# Editing a nanobody against a plant PRELI/MSF1 domain protein

The target is a PRELI/MSF1 domain-containing protein from Magnoliopsida.

Target sequence: MVRAYSQEHTYKHPWERVTSASWRKFADPENKRILSHILEVDTLNHKLDSISGRLYTTRAITIHAPGPWFLRKIIRQDICHCVESTVVDAQSRSMQLSTRNISLEKYIEVEEKIRYDPHPDNPKLWTVCKQETSIRIKPLSALASMAEKIEQKCVDKFQANSAKGREVMERMCKYLEAESRGISA

Starting nanobody, numbered sequentially along the chain: QVQLVESGGGLVQAGGSLRLSCAASGADFDELSMTWFRQAPGKEREFVAAVSKSGDTITYLPSVKGRFTISRDNAKNTVYLQMSSLKPEDTAVYYCGGGEEGLWLSASSYPYWGQGTQVTVSS

This is the structural model for those sequences.
Amino acid sequence: MVRAYSQEHTYKHPWERVTSASWRKFADPENKRILSHILEVDTLNHKLDSISGRLYTTRAITIHAPGPWFLRKIIRQDICHCVESTVVDAQSRSMQLSTRNISLEKYIEVEEKIRYDPHPDNPKLWTVCKQETSIRIKPLSALASMAEKIEQKCVDKFQANSAKGREVMERMCKYLEAESRGISA
Amino acid sequence: QVQLVESGGGLVQAGGSLRLSCAASGADFDELSMTWFRQAPGKEREFVAAVSKSGDTITYLPSVKGRFTISRDNAKNTVYLQMSSLKPEDTAVYYCGGGEEGLWLSASSYPYWGQGTQVTVSS
């Protein structure tokens, strides 16, 4: 069984500011406090394709993700490793991120796709973020009889973490806006 | 106390459109995130769409994305679900829900609910 949802958010900030915020969000100490479930973020690869002008980035993300109490006999890991792949195309003003777990994959598959594009109603000043998240409990695992309940709890947790991510992004965008204007004051 | 009243349901042929409305009273509507769920006979309530109190964040069930649009009008204390390209599998009782925190996909996360409005899509 797969549980999935689509989410959209409007940032009232230009695409260039939002994409810069996405790069810098893990460096700020207050953001680390808000995103306390993210333990480590390591950039594994960062490549500019000089022909297309596209920027490709791969990050490894280590997440504190303890399972619910009823799964502790089956899943003893509190740490989840994920890989995030990013493509930025400054010419077309598009940024796409894909994240999925590379640990616990015999029990659960989580995939999250995010894209940032200029908002169609105000492409110079606003950015739309579109997120698609899917969660699948493996049908042959010991968890199959409880898959729907487990999937729902995971979705609720991802929704809560997505809200923290938006808070961090909005905070970074306001910081970058002030930085661009406050440098001369 | 918060009261939510849905309206706009009815019988429609496949491919048709309906607009559901949910009027809220007894609360500060500007502080509520609003949601639509649906329940087909013999099934559990299913999340359809939600909109944050600011209107800046919207969540959809993938099977309705592109066909359904959730919106809110804070001046009228009303949330809407514009449904188009309706299919027989959209047949259900549609419930309006509200809460003061977050956009949730679980019905148990919302404290306020309406009585529901029936939508029937004939083939």
């Amino acid at each position: 069984m797969v549980r999935a949802y689509s989410q959209e958010h409007t940032y009232k900030h230009p695409w260039e500011r939002v994409t810069s915020a996405s790069w810098r969000k893990f460096a700020d100490p207050e953001n680390k406090r808000i995103l306390s479930h993210i333990l480590e973020v390591d950039t594994l690869n960062h490549k500019l394709d000089s022909i297309s002008g596209r920027l490709y980035t791969t990050r490894a993300i280590t997440i504190h993700a303890p399972g619910p109490w009823f799964l502790r006999k089956i899943i003893r890991q509190d740490i989840c490793h994920c890989v995030e792949s990013t493509v930025v195309d400054a010419q077309s003003r598009s940024m796409q991120l894909s994240t999925r777990n590379i640990s616990l994959e015999k029990y659960i598959e989580v995939e999250e796709k995010i894209r940032y594009d200029p908002h169609p109603d105000n492409p110079k000043l606003w950015t739309v973020c579109k997120q698609e998240t899917s969660i699948r409990i493996k049908p042959l695992s010991a968890l199959a009889s409880m898959a729907e309940k487990i999937e729902q709890k995971c979705v609720d947790k991802f929704q809560a973490n997505s809200a923290k991510g938006r808070e961090v992004m909005e905070r970074m965008c306001k910081y970058l806006e002030a930085e661009s204007r406050g440098i001369s004051a | 106390q918060v009261q939510l009243v849905e309206s706009g349901g009815g019988l429609v042929q496949a491919g048709g459109s309906l607009r559901l409305s949910c009027a809220a009273s007894g609360a500060d509507f500007d502080e509520l995130s609003m949601t639509w769920f649906r329940q087909a006979p013999g099934k559990e309530r299913e999340f359809v769409a939600a909109v944050s109190k600011s209107g800046d964040t919207i969540t959809y069930l993938p099977s309705v994305k592109g066909r359904f649009t959730i919106s809110r009008d804070n001046a009228k204390n009303t949330v809407y679900l514009q449904m188009s390209s309706l299919k027989p599998e959209d047949t259900a009782v549609y419930y309006c829900g509200g809460g003061e925190e977050g956009l949730w996909l679980s019905a148990s996360s919302y404290p306020y609910w309406g009585q529901g409005t029936q939508v029937t899509v004939s083939s």

Every structure and binding outcome described here was computed rather than measured.

## Step 1: Leu105 to Glu, Ser106 to Ile

Editing the binder's Leu105 to Glu and Ser106 to Ile, both in CDR3, made predicted affinity fall sharply. In the parent, the best design so far, Leu105 rested against the target's Tyr5, Val155 and Gln159, while Ser106 only grazed Gln152 and Asp156. The variant could not be placed reliably. A carboxylate may have suited the largely nonpolar site around 105 poorly, though either edit could have been responsible.

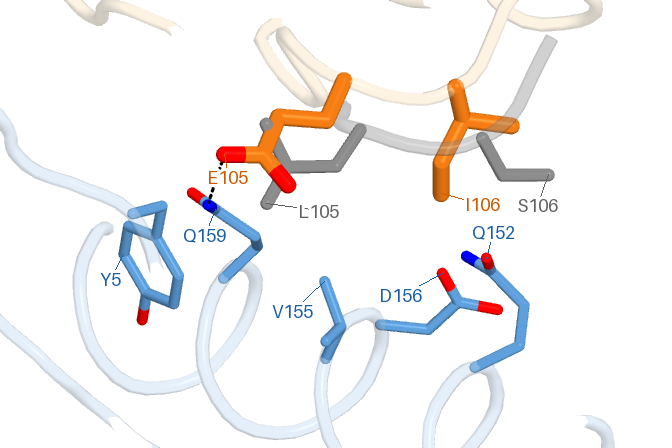
Leu105 to Glu and Ser106 to Ile near target Tyr5, Gln152 and Val155, with old side chains gray, new ones orange and target residues blue. Only one of the repeated predictions is pictured each time, with dashes for its possible hydrogen bonds; the discussion ignores those that don't recur across predictions.

## Step 2: Thr57 to Ala, Thr59 to Ser, Leu103 to Lys

Predicted affinity fell steeply with Thr57 to Ala and Thr59 to Ser in CDR2, plus Leu103 to Lys in CDR3. The parent's Thr57 hydrogen-bonded to target His9 and touched Gln7 and Arg166. Thr59 lay against target Tyr5 and Gln7, hydrogen-bonding to the latter, whereas Leu103 made little contact. No dependable pose emerged. Alanine lacks threonine's hydroxyl and serine its methyl, so the hold on the target's strand may have loosened.

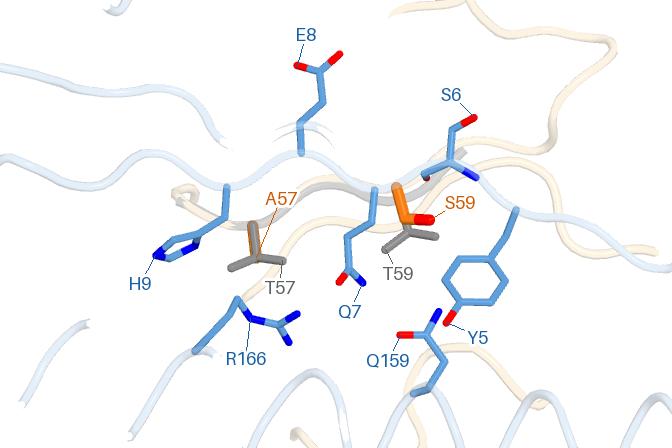
Thr57 to Ala and Thr59 to Ser, laid onto the parent's pose near target Tyr5, Gln7 and His9.

## Step 3: Asp56 to Thr, Thr59 to Ile

Pairing Asp56 to Thr with Thr59 to Ile in CDR2 brought a large fall in predicted affinity. Asp56 had made hydrogen bonds involving the backbone with target His9 and Thr10. Isoleucine kept threonine's branched shape at 59 but had no hydroxyl to offer target Gln7. That was a plausible cost, although the variant's position was too uncertain to confirm it.

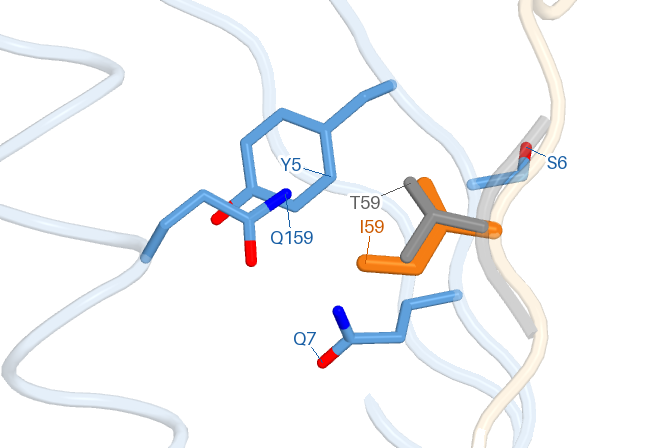
Thr59 to Ile, overlaid on the parent's pose beside target Tyr5 and Gln7.

## Step 4: Thr59 to Met, Trp104 to Thr, Ser106 to Lys

With Thr59 to Met, Trp104 to Thr and Ser106 to Lys, predicted affinity fell far below the parent's. Met59 touched target Gln7 and Gln159 but lost the hydrogen bond and the Tyr5 contact. Trp104 had covered Asp156, Gln159 and Ala160 on a target helix, where the small threonine merely brushed Gln159. Lys106 formed a salt bridge with target Asp156, and the binder's Glu44 no longer sat near the like-charged target Glu148. These electrostatic gains apparently could not offset the losses.

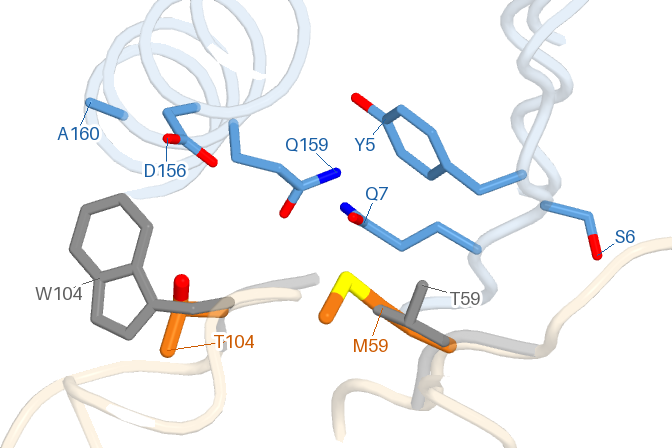
Thr59 to Met and Trp104 to Thr, with target Tyr5, Gln7, Asp156, Gln159 and Ala160.

## Step 5: Asp56 to Trp, Leu105 to Val, Ser106 to Phe

Asp56 to Trp, Leu105 to Val and Ser106 to Phe together lowered predicted affinity greatly and left the binding mode unresolved. Tryptophan may have been too bulky beside target His9 and Thr10, or valine too short to fill leucine's place against Tyr5 and Val155. The effect of Phe106 could not be separated from these.

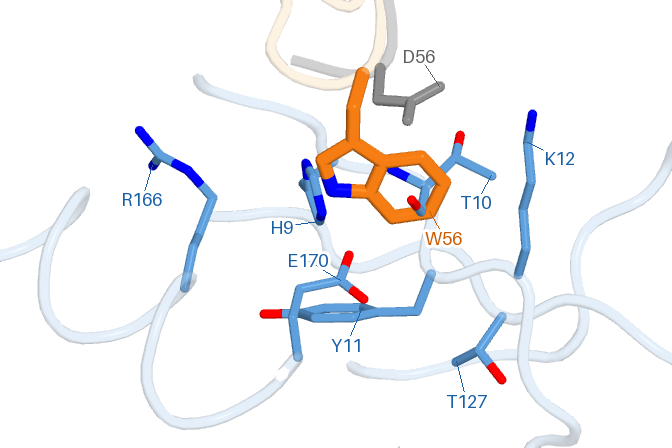
Asp56 to Trp, superposed on the parent's pose near target His9, Thr10 and Lys12.

## Step 6: Leu105 to Lys

The single edit Leu105 to Lys caused a steep fall in predicted affinity, with no trustworthy pose. Leucine had supplied a hydrocarbon surface to target Tyr5 and Val155. Together with the glutamate of step 1, this suggested that the site tolerated neither charge, probably because burying one means stripping away its water.

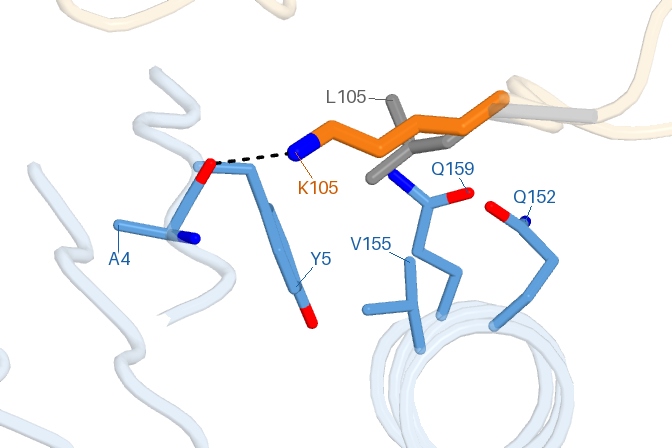
Leu105 to Lys beside target Tyr5, Val155 and Gln159.

## Step 7: Asp56 to Gly, Thr57 to Ala, Leu103 to Ile

A large fall in predicted affinity followed Asp56 to Gly, Thr57 to Ala and Leu103 to Ile. The complex was too uncertain for new contacts to be read. Alanine again removed the hydroxyl available to target His9, and glycine may have made the backbone beside Thr10 too flexible. Leu103 had only skimmed target Gln7 and Gln159.

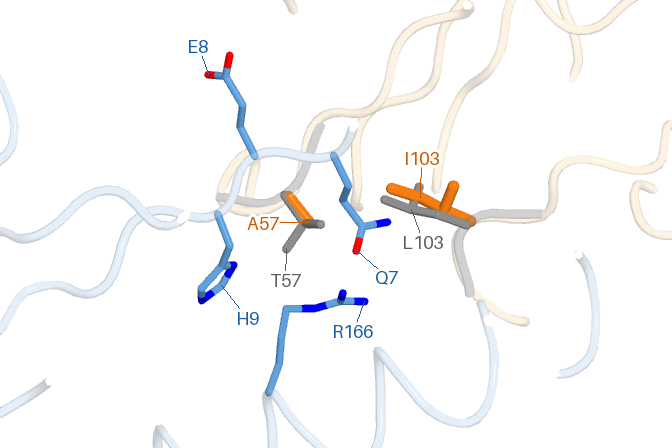
Thr57 to Ala and Leu103 to Ile, set onto the parent's pose with target Gln7, His9 and Arg166.

## Step 8: Thr57 to Ser, Thr59 to Asn, Trp104 to Arg

When Thr57 to Ser, Thr59 to Asn and Trp104 to Arg were combined, predicted affinity fell heavily. Serine and asparagine can both hydrogen-bond, and arginine could in principle pair with target Asp156, yet no convincing complex formed. Shape may have mattered too, since both threonine methyls and tryptophan's broad ring were gone.

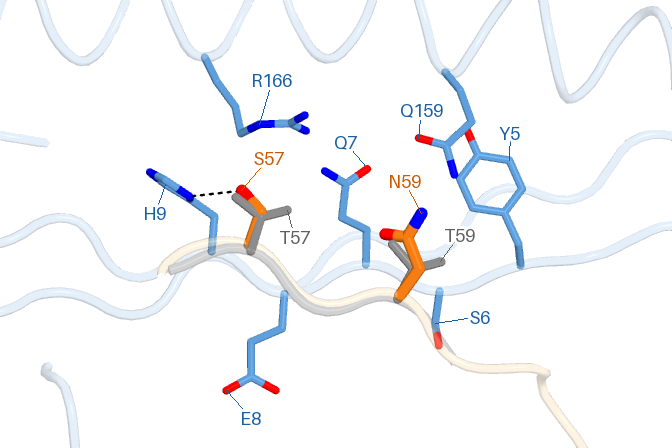
Thr57 to Ser and Thr59 to Asn near target Tyr5, Gln7 and His9.

## Step 9: Thr57 to Trp, Thr59 to Ser, Leu103 to Thr

Thr57 to Trp, Thr59 to Ser and Leu103 to Thr also produced a large fall in predicted affinity. Tryptophan put a big ring where a compact hydroxyl-bearing residue had sat among target Gln7, His9 and Arg166, and serine offered Tyr5 less surface. Without a reliable pose, these explanations remained conjecture.

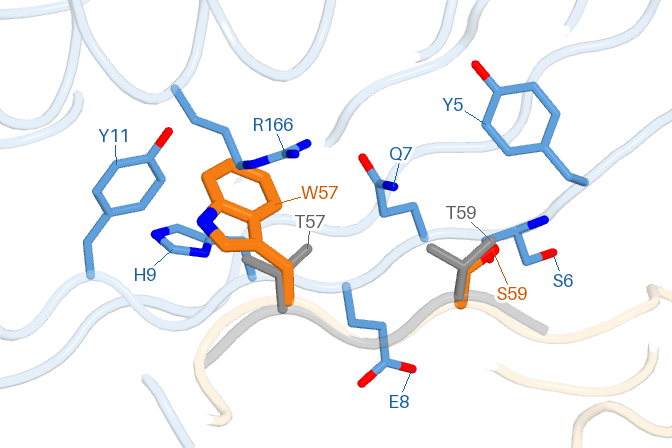
Thr57 to Trp and Thr59 to Ser, laid onto the parent's pose near target Gln7, His9 and Arg166.

## Step 10: Ile58 to Thr

Predicted affinity fell with Ile58 to Thr in CDR2, though less severely than in the preceding steps. Both residues hydrogen-bonded to target Glu8 backbone to backbone, so the contacts did not explain the difference. A smaller, more polar side chain may have supported this stretch of the binder less well.

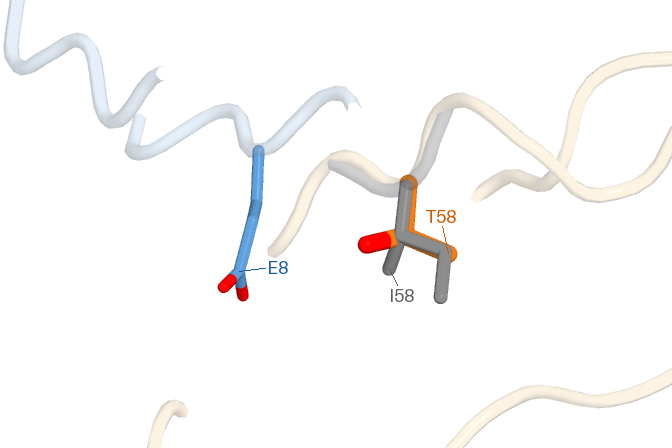
Ile58 to Thr opposite target Glu8.

## Step 11: Ile58 to Leu

Changing Ile58 to Leu made predicted affinity rise, and the variant became the parent. The main-chain bond to target Glu8 was again unchanged. The ranking of leucine above isoleucine above threonine suggested that a nonpolar side chain helped here, with its shape perhaps affecting how CDR2 settled.

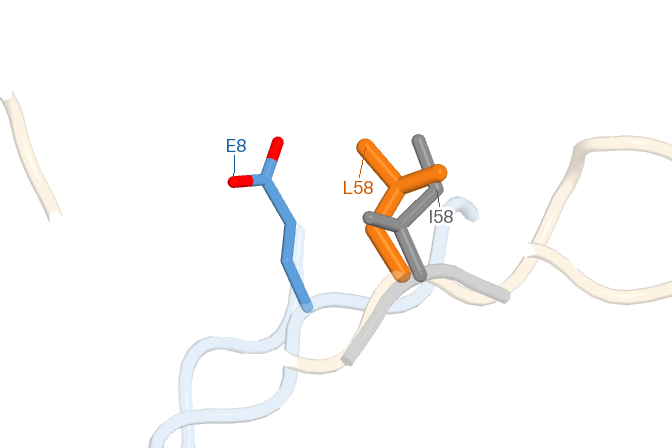
Ile58 to Leu opposite target Glu8.

## Step 12: Asp56 to Gln, Ser106 to Tyr

Predicted affinity rose with Asp56 to Gln and Ser106 to Tyr, and both were carried forward. Gln56 kept the bonds to target His9 and Thr10 and added one to the Thr10 backbone, something an amide can do as a hydrogen-bond donor. Tyr106 reached much farther than serine, lying against target Gln152 and Val155 and hydrogen-bonding to Arg3 and Glu151.

The binder's Ser108 also gained a hydrogen bond to target Gln152, while Trp104 lost contact with target Ala160, and Leu105 with Gln159. Neither edit was tested alone, so the credit could not be divided.

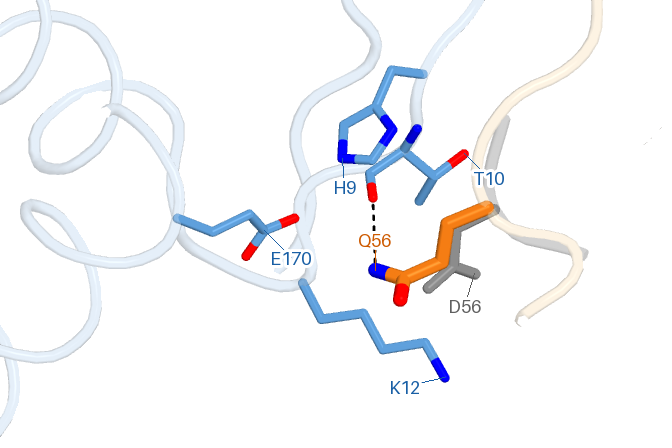
Asp56 to Gln beside target His9, Thr10, Lys12 and Glu170.

## Step 13: Leu105 to Ile

Leu105 to Ile left predicted affinity essentially unchanged, and the parent was kept. Isoleucine met the same target residues that leucine now did: Arg3, Tyr5 and Val155. The site seemed to accept either branching pattern in a nonpolar side chain of this size.

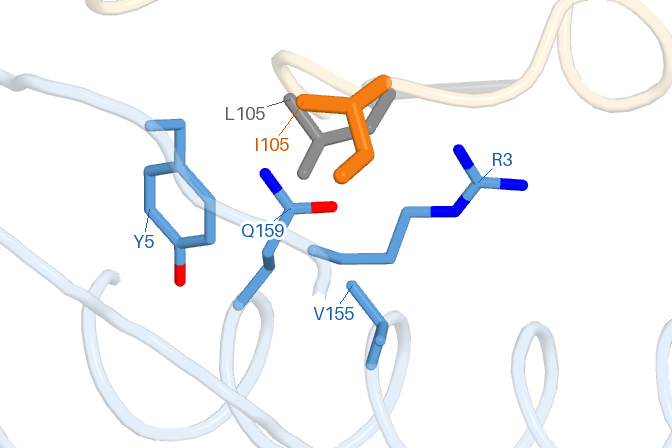
Leu105 to Ile among target Arg3, Tyr5, Val155 and Gln159.

## Step 14: Thr59 to Glu, Leu103 to Met

Thr59 to Glu with Leu103 to Met drove predicted affinity sharply down. Glu59 stayed against target Tyr5 but hydrogen-bonded to Gln159 instead of Gln7. Met103 preserved the backbone hydrogen bond to target Gln159 that Leu103 made in this parent. Position 59 was therefore the likelier cause, through the lost Gln7 bond or the added charge.

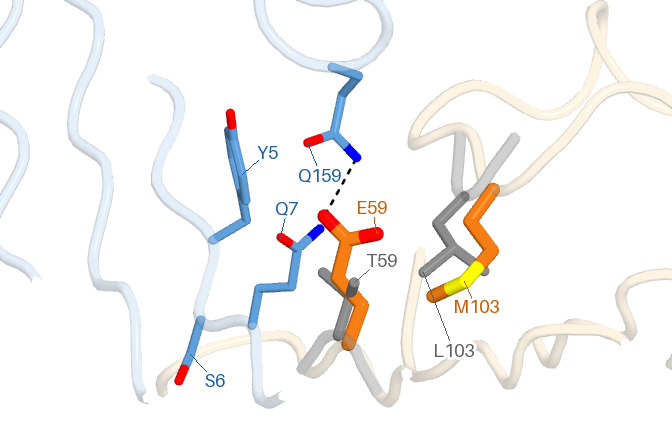
Thr59 to Glu and Leu103 to Met, with target Tyr5, Gln7 and Gln159.

## Step 15: Leu105 to Ile, Tyr106 to Met, Ser109 to Lys

Leu105 to Ile, Tyr106 to Met and Ser109 to Lys, all in CDR3, raised predicted affinity and were retained. Ile105 kept leucine's contacts and also reached target Gln159, adding a backbone hydrogen bond to it. Met106 gave up tyrosine's hydrogen bonds but fitted against target Arg3, Gln152 and Val155. Lys109 leaned on target Asp156, which serine had scarcely reached; the charges were complementary, though no salt bridge appeared.

Trp104 regained target Ala160, and Thr57 lost Arg166. Because Ile105 alone had been neutral, the rise probably involved Met106, Lys109 or the combination.

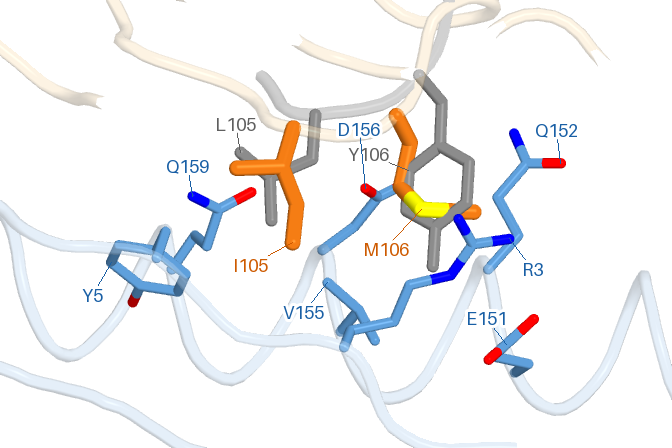
Tyr106 to Met and Leu105 to Ile, with target Arg3, Tyr5, Gln152, Val155 and Gln159.

## What this target wants from a binder

The best design came from step 15 and carried Gln56, Leu58, Ile105, Met106 and Lys109. Its interface was modelled with confidence, and its predicted affinity was far above that of the starting nanobody.

Final sequence: QVQLVESGGGLVQAGGSLRLSCAASGADFDELSMTWFRQAPGKEREFVAAVSKSGQTLTYLPSVKGRFTISRDNAKNTVYLQMSSLKPEDTAVYYCGGGEEGLWIMASKYPYWGQGTQVTVSS

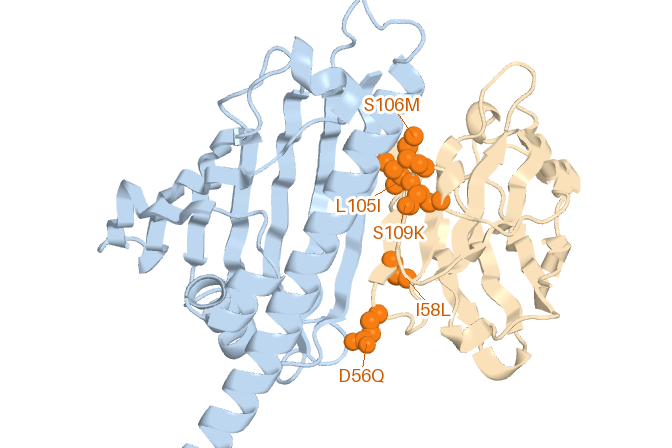
The final complex, with the target pale blue, the binder pale orange and side chains differing from the start as orange spheres.

The predictions favored a binder that paired with the target's strand, with Gln56, Leu58 and framework Tyr60 bonding backbone to backbone with target Thr10, Glu8 and Ser6. Leucine was the best residue tried at 58. Threonines at 57 and 59 supplied compact side chains that hydrogen-bonded to target His9 and Gln7. Every variant replacing either had much lower predicted affinity, although each carried other edits too.

Against the target's helix and adjoining strand, the predictions favored CDR3 side chains with ample nonpolar surface: tryptophan at 104, leucine or isoleucine at 105, and methionine or tyrosine at 106, with lysine at 109 beside target Asp156 in the best combination. They argued most directly against charge at 105 and a small polar residue at 58, and more tentatively against giving up Thr57, Thr59 or Trp104.